# Side-chain swaps in a nanobody against holo-[acyl-carrier-protein] synthase

The target is holo-[acyl-carrier-protein] synthase from Salmonella enteritidis PT4.

Target sequence: MAILGLGTDIVEIARIEAVISRSGERLARRVLSDNEWAIWETHQQPVRFLAKRFAVKEAAAKAFGTGIRNGLAFNQFEVFNDELGKPRLRLWGEALTLAEKLGVAHMHVTLADERHYACATVILES

Starting nanobody, numbered sequentially rather than by an antibody scheme: EVQLVESGGGVVQPGGSLRLSCAASGFTISDFFMYWYRQAAGIERELIASINFFGSTQYVDSVKGRFTISRDNSENTMYLQMNSLRAEDTGLYYCAAEDFINPNDDKYTDYWGQGTLVTVSS

Structure prediction before any mutation:
């Protein structure tokens, strides 16, 4: 077992709210997978939901060390909860291809939030 | 009219430092994802650093710890501080901007500067 990467990110929730008030659904369309979008549409705290997803996906990009460009997009990183409610990552498209190329076998995600901020950490493991 | 103008390139010895600037007009840089790319001769343009509209920064491994991306919103200018320069850092450095949130059309539009040349030679 080897750690291939580690990333963390923090997001100010009010900043996400300001962007949504200006751009409507456009931020969510760029950030969320189709499955996450379905949840977001009826979520009781949509601003916080989006902030947490943004934080996880930024943290994942930092863990990969390649940035989000050159075919990678935020919506290729999907956050879901397993049967125990534990957050997990599922990858699609070019993000999945990159993970396979790098030999990523396990991905670990944690996230937390408080009144003003959301924070996420991602670990990539072989 | 959107314009990005890089400056600060030049010739420097290994171990030296340079600070690149990317002056933006026609848009507010704090509303955009901003990027630095470089292109060495015969190689595809590569992303080296980014700063999102929250101010969070990312770097490729080859420049981590040596390069720092930053921005000054009052001057509408992005910077790249390059320290401990090496011969392999030689290339044409481009700034780029992406209207991630409010594109002017239905597509994500990248705007590019013309580049500034950095030569690291002993």
């Amino acid at each position: 077992m080897a750690i291939l990467g580690l990333g963390t990110d923090i997001v100010e929730i009010a900043r996400i709210e300001a962007v949504i008030s200006r751009s409507g659904e456009r931020l969510a369309r760029r950030v969320l997978s189709d499955n996450e979008w379905a949840i977001w549409e009826t979520h009781q705290q949509p601003v916080r939901f989006l902030a947490k997803r943004f934080a996880v996906k930024e943290a994942a990009a930092k863990a990969f060390g390649t940035g989000i460009r050159n075919g990678l997009a935020f919506n290729q990183f999907e956050v879901f909860n397993d049967e125990l409610g534990k957050p997990r990552l599922r990858l699609w498209g070019e993000a999945l291809t990159l993970a396979e190329k790098l030999g990523v076998a396990h991905m670990h995600v944690t996230l937390a939030d408080e009144r003003h901020y959301a924070c996420a950490t991602v670990i990539l493991e072989s | 009219e959107v314009q990005l103008v890089e400056s600060g390139g030049g010739v420097v010895q290994p171990g030296g430092s340079l600070r690149l600037s990317c002056a933006a007009s026609g848009f507010t840089i704090s509303d955009f994802f901003m990027y630095w790319y470089r292109q060495a001769a015969g190689i595809e343009r590569e992303l080296i650093a980014s700063i999102n509209f929250f101010g969070s920064t990312q770097y490729v491994d080859s420049v981590k710890g040596r390069f720092t991306i930053s921005r000054d919103n009052s001057e509408n200018t992005m910077y790249l501080q390059m320290n401990s320069l090496r011969a392999e850092d030689t290339g044409l450095y481009y700034c780029a901007a992406e209207d991630f949130i409010n594109p002017n059309d239905d597509k994500y539009t990248d705007y590019w500067g013309q580049g500034t040349l950095v030569t690291v030679s002993s």

All structures and binding effects here are inferred by computation, not observed.

## The CDR2 aromatics and their neighbours

The first mutant pairs F53L in CDR2 with N104D in CDR3. Binder Phe53 lies against target Val19 and makes a backbone hydrogen bond to target Arg15, while binder Asn104 has no lasting contact. The predicted effect is positive, and this becomes the parent, the design that further swaps build on. Binder Leu53 now meets target Phe54, and binder Asp104 stays free. Binder Ile101 gains target Leu27, and binder Arg71 no longer sits near target Arg15. Relieved repulsion may help, but neither swap can be credited alone.

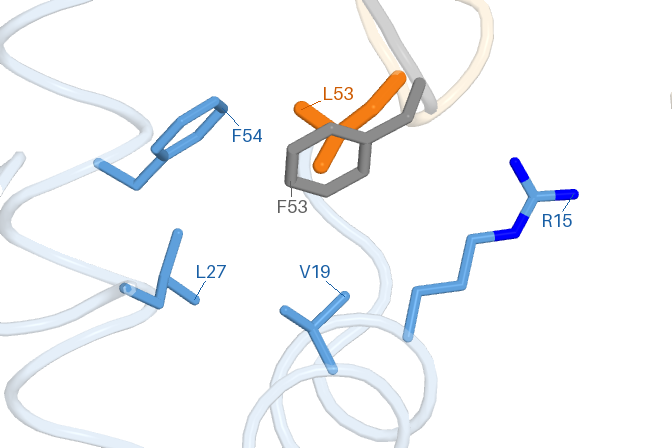
F53L with target Arg15, Val19, Leu27 and Phe54; the old side chain is gray, the new one orange and the target's residues blue. These views use one predicted model apiece and draw its polar contacts as dashes; the discussion ignores those that don't recur across predictions.

F54Q replaces the binder's own Phe54, which nestles among target Arg15, Ile16, Val19 and Phe54, with a backbone hydrogen bond to that arginine. Predicted affinity is much lower, and the parent stays. The mutant cannot be placed reliably on the target. Probably an amide is too polar for this greasy pocket.

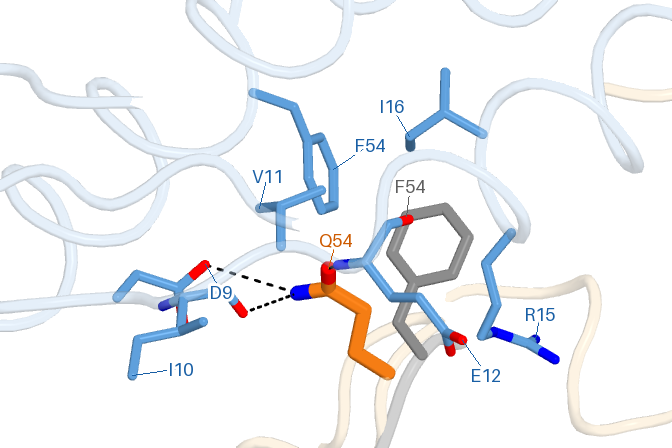
F54Q, with target residues including Val11, Arg15, Ile16 and Phe54.

Next come F33Y in CDR1 and Q58F in CDR2. Binder Phe33 touches target Phe74, and binder Gln58 leans on target Lys62. The pair is computed to be favorable and is carried forward. Binder Tyr33 keeps the aromatic contact and adds a hydrogen bond to target Glu58, while binder Phe58 covers the target's Gly65, Thr66 and Gly67. Either could help: the hydroxyl finds an acceptor, and a glycine-rich loop exposes backbone for a ring to lie on.

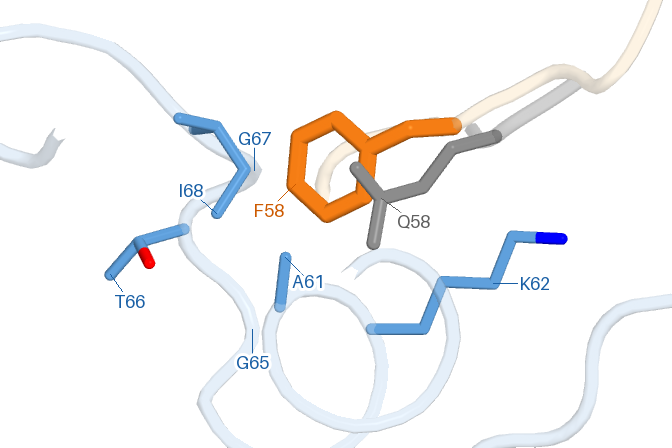
Q58F with target Ala61, Lys62 and Gly65 through Ile68.

F54L puts an aliphatic side chain where the binder's ring contacts target Arg15, Ile16, Val19 and Phe54. The mutant is level with the parent by the score and is not adopted. Leucine keeps all of these contacts except target Val19, which binder Leu53 picks up. The pocket seems to need hydrophobic bulk more than aromaticity.

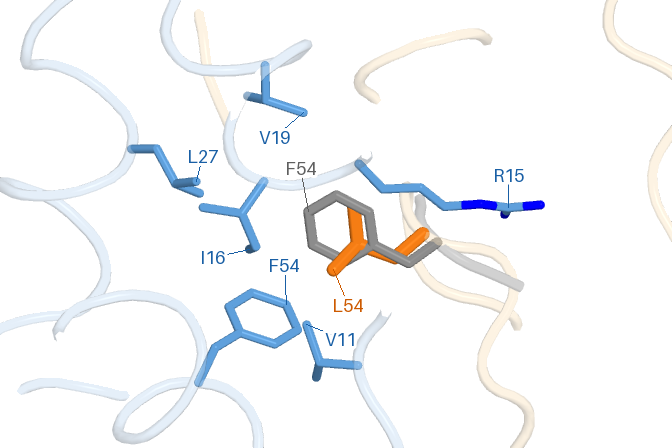
F54L among target Val11, Arg15, Ile16, Val19, Leu27 and Phe54.

F54R changes the same pocket residue, together with N102G in CDR3, where binder Asn102 touches and hydrogen-bonds to target Arg26. The predicted effect is strongly negative, and both are dropped. No trustworthy binding pose emerges. Burying a positive charge beside target Arg15 is a likely cause, given the glutamine result, though the glycine may contribute.

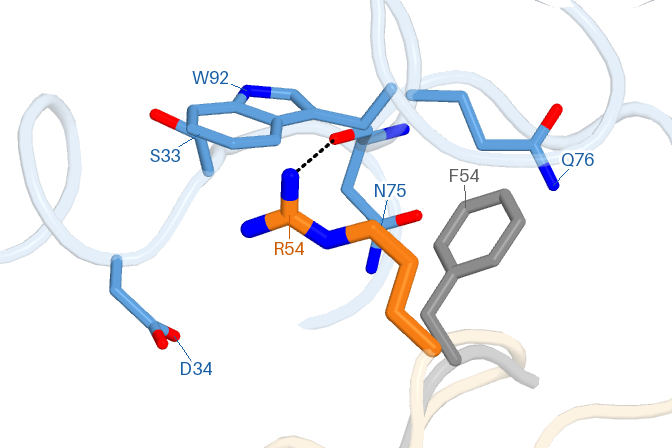
F54R, with the parent superposed on the mutant's pose, near target Ser33, Asp34, Asn75, Gln76 and Trp92.

## The target's glycine-rich loop and Arg26

F58Y adds a hydroxyl to the ring over target Gly65 to Gly67, and I101Y enlarges a CDR3 residue touching target Val19, Arg26 and Leu27. This mutant is far inferior by the score, so the parent stands. Binder Tyr58 trades its loop packing for contact with target Lys62 and a hydrogen bond to the target's Gly65 backbone. Binder Tyr101 lies against target Ser23 and Arg26, having left the isoleucine's hydrophobic partners. Lost packing at either site could be responsible.

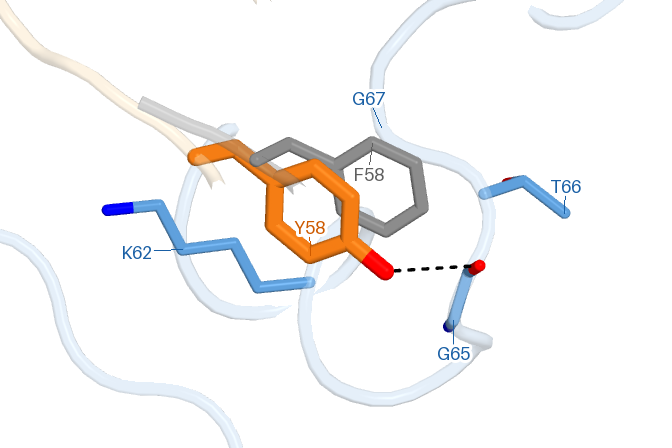
F58Y beside target Lys62, Gly65, Thr66 and Gly67.

F58Q takes the ring off that loop, while N102D puts a charge on the binder's hydrogen-bond partner for target Arg26. Predicted affinity is lower, and neither is kept. Binder Gln58 touches target Lys62 and bonds to the backbone of target Ala61. Binder Asp102 forms a salt bridge with target Arg26, but binder Glu98 loses its bridge to target Arg30. The new ion pair apparently does not cover the losses.

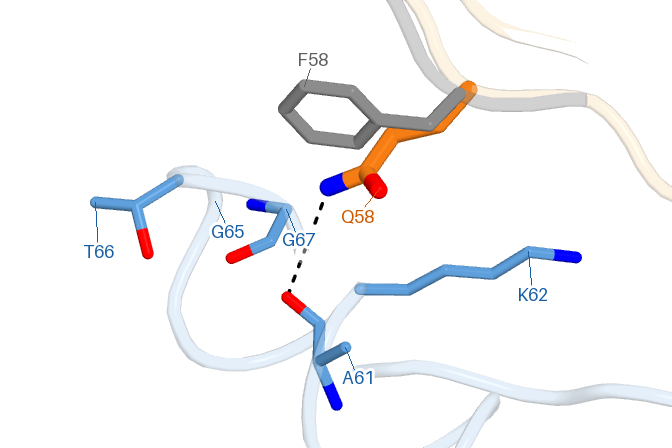
F58Q with target Ala61, Lys62, Gly65, Thr66 and Gly67.

## Around target Arg30 and Glu58

D99E lengthens a CDR3 acid that only grazes target Arg30. The predicted effect is neutral, and the parent is retained. The glutamate is just as peripheral, which probably explains why its length matters little.

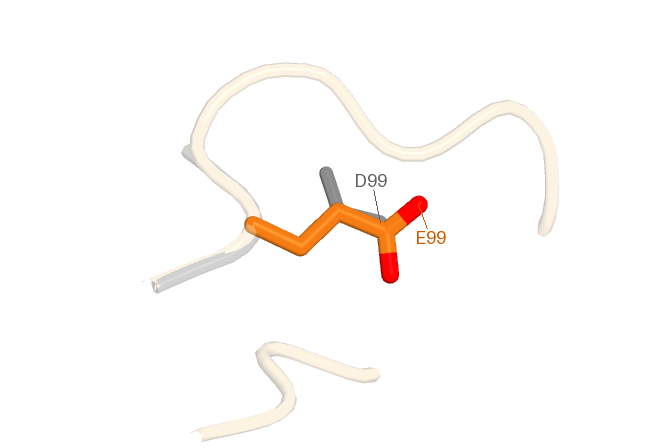
D99E, with no target residue near enough to draw.

N52E in CDR2 comes with N102Q. Binder Asn52 hydrogen-bonds to target Glu58, and binder Asn102 to target Arg26. The combination is computed to be highly unfavorable and is discarded. Binder Glu52 presses against target Phe54 and Glu58, close to target Asp9, while binder Gln102 hardly reaches its arginine. Placing an acid among acids is the likelier problem, although the swaps are not tested separately.

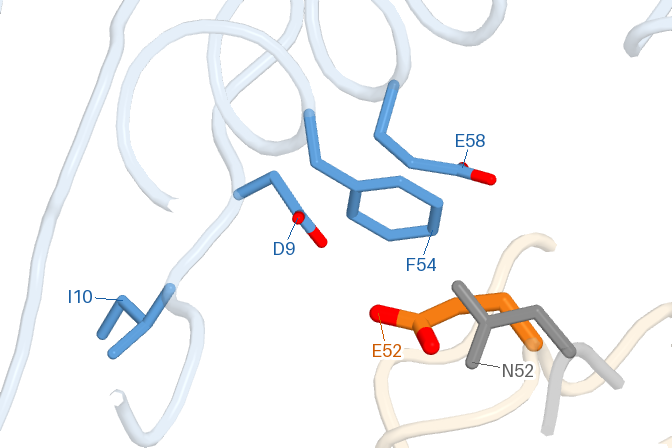
N52E with target Asp9, Ile10, Phe54 and Glu58.

F100W enlarges the CDR3 ring seated among target Leu27, Arg30, Val31, Phe54 and Phe74. Predicted affinity is about the same, so phenylalanine stays. Tryptophan holds the arginine and both target aromatics but loses target Leu27 and Val31, suggesting that the larger ring fits no more snugly.

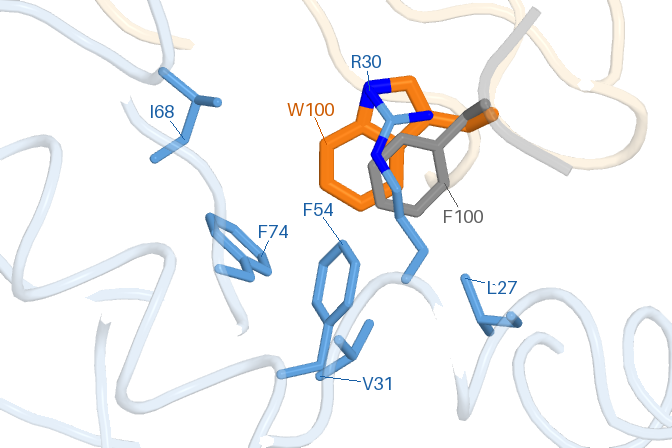
F100W among target Leu27, Arg30, Val31, Phe54, Ile68 and Phe74.

E98L replaces a CDR3 glutamate that forms salt bridges with target Arg30 and Arg69. The mutant is superior by the score and becomes the parent. Leucine merely brushes target Arg69 and Asn70, so its own contacts do not explain the result. Elsewhere, binder Tyr33 gains packing against target Glu58 and Ile68, and binder Tyr108 against target Ala73. Perhaps the salt bridges did not repay the cost of desolvating the acid, or its removal lets neighbours settle.

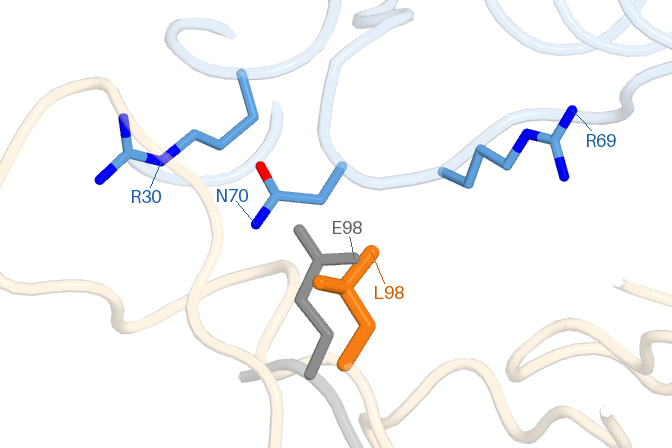
E98L near target Arg30, Arg69 and Asn70.

S56E changes a CDR2 serine that hydrogen-bonds to target Asp9 and Lys62. The predicted effect is negative, and serine is kept. Glutamate loses those bonds and sits near target Asp9 and Glu58. Repulsion from this acidic patch is the probable reason, here with no second swap to complicate the reading.

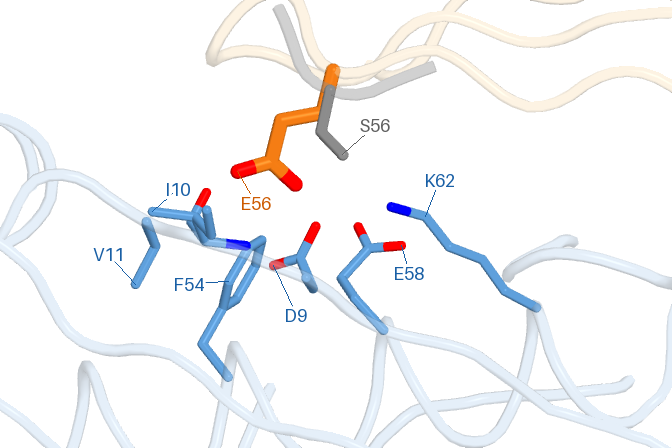
S56E with target Asp9, Ile10, Val11, Phe54, Glu58 and Lys62.

## The loop from target Gly65 and the patch at Phe74

F58Q, now on its own, removes the ring lying on target Lys62 and Gly65 to Gly67. It is computed to be unfavorable, leaving the parent in place. Of these contacts, glutamine retains only the lysine, and binder Tyr35 and Asn52 lose hydrogen bonds to target Ile68 and Glu58, respectively. This isolates a contribution from binder Phe58, most likely through covering the loop.

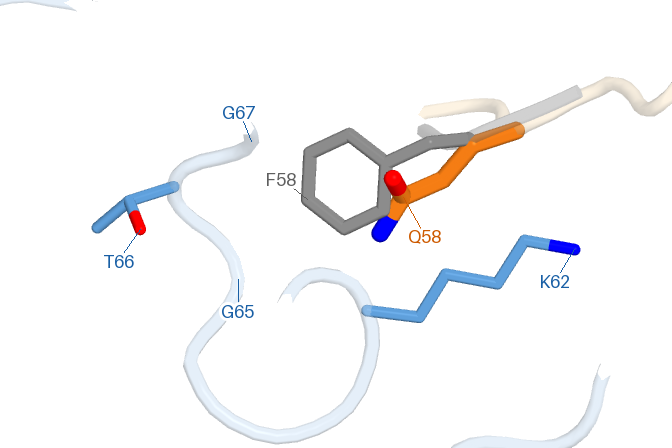
F58Q beside target Lys62, Gly65, Thr66 and Gly67.

D110E extends a CDR3 acid that hydrogen-bonds to target Asn70. Predicted affinity is essentially unchanged, and the swap is not taken up. Glutamate keeps the bond and adds packing on the same residue, so either length seems to serve.

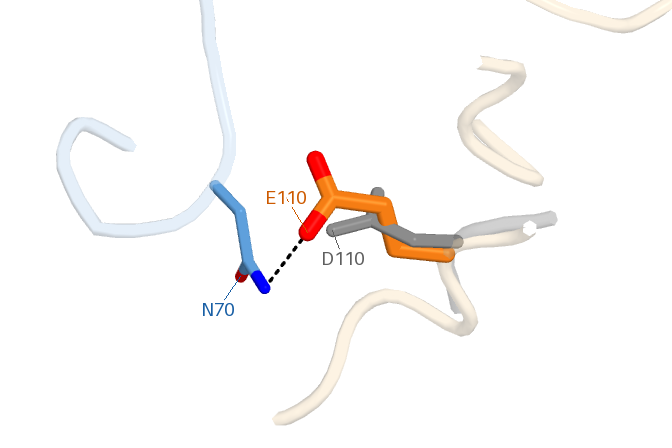
D110E next to target Asn70.

F100I and K107P are both in CDR3. Binder Phe100 contacts target Leu27, Arg30, Val31, Phe54 and Phe74, whereas binder Lys107 has no stable partner. The mutant is comparable by the score, and the parent remains. Binder Ile100 keeps only target Arg30 and Phe74, while binder Pro107 makes a main-chain hydrogen bond with the backbone of target Gly71. A loss and a gain may cancel, or both may be small.

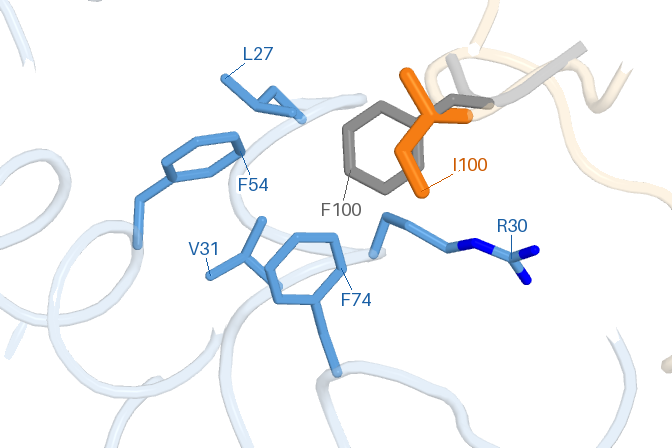
F100I among target Leu27, Arg30, Val31, Phe54 and Phe74.

## The whole interface

The best design is the parent established by E98L, carrying F33Y, F53L, Q58F, E98L and N104D. It is far superior to the start by the score, and its interface is modelled with confidence.

Final sequence: EVQLVESGGGVVQPGGSLRLSCAASGFTISDFYMYWYRQAAGIERELIASINLFGSTFYVDSVKGRFTISRDNSENTMYLQMNSLRAEDTGLYYCAALDFINPDDDKYTDYWGQGTLVTVSS

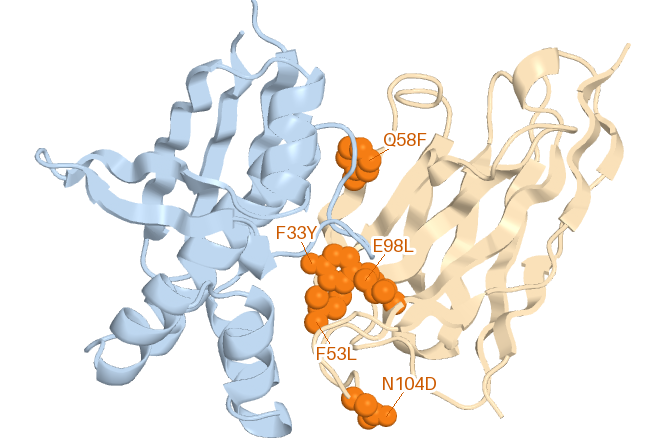
The final complex, with the target pale blue, the binder pale orange and side chains that differ from the start as orange spheres.

The predictions favor a binder built on hydrophobic contacts. Binder position 54 needs a nonpolar side chain, phenylalanine or leucine, in the pocket by target Ile16. Position 58 prefers phenylalanine to glutamine over the glycine-rich loop. Position 100 fills the patch by target Val31 and Phe74 with phenylalanine, though tryptophan is tolerated, as is isoleucine alongside K107P. At position 98, leucine is favored over a salt-bridging glutamate.

Around these, the models favor neutral hydrogen-bonding groups, with binder Tyr33, Asn52 and Ser56 facing the acidic patch of target Asp9 and Glu58. They argue against acids near that patch, polar or charged residues at binder position 54, and tyrosines at binder positions 58 and 101 together.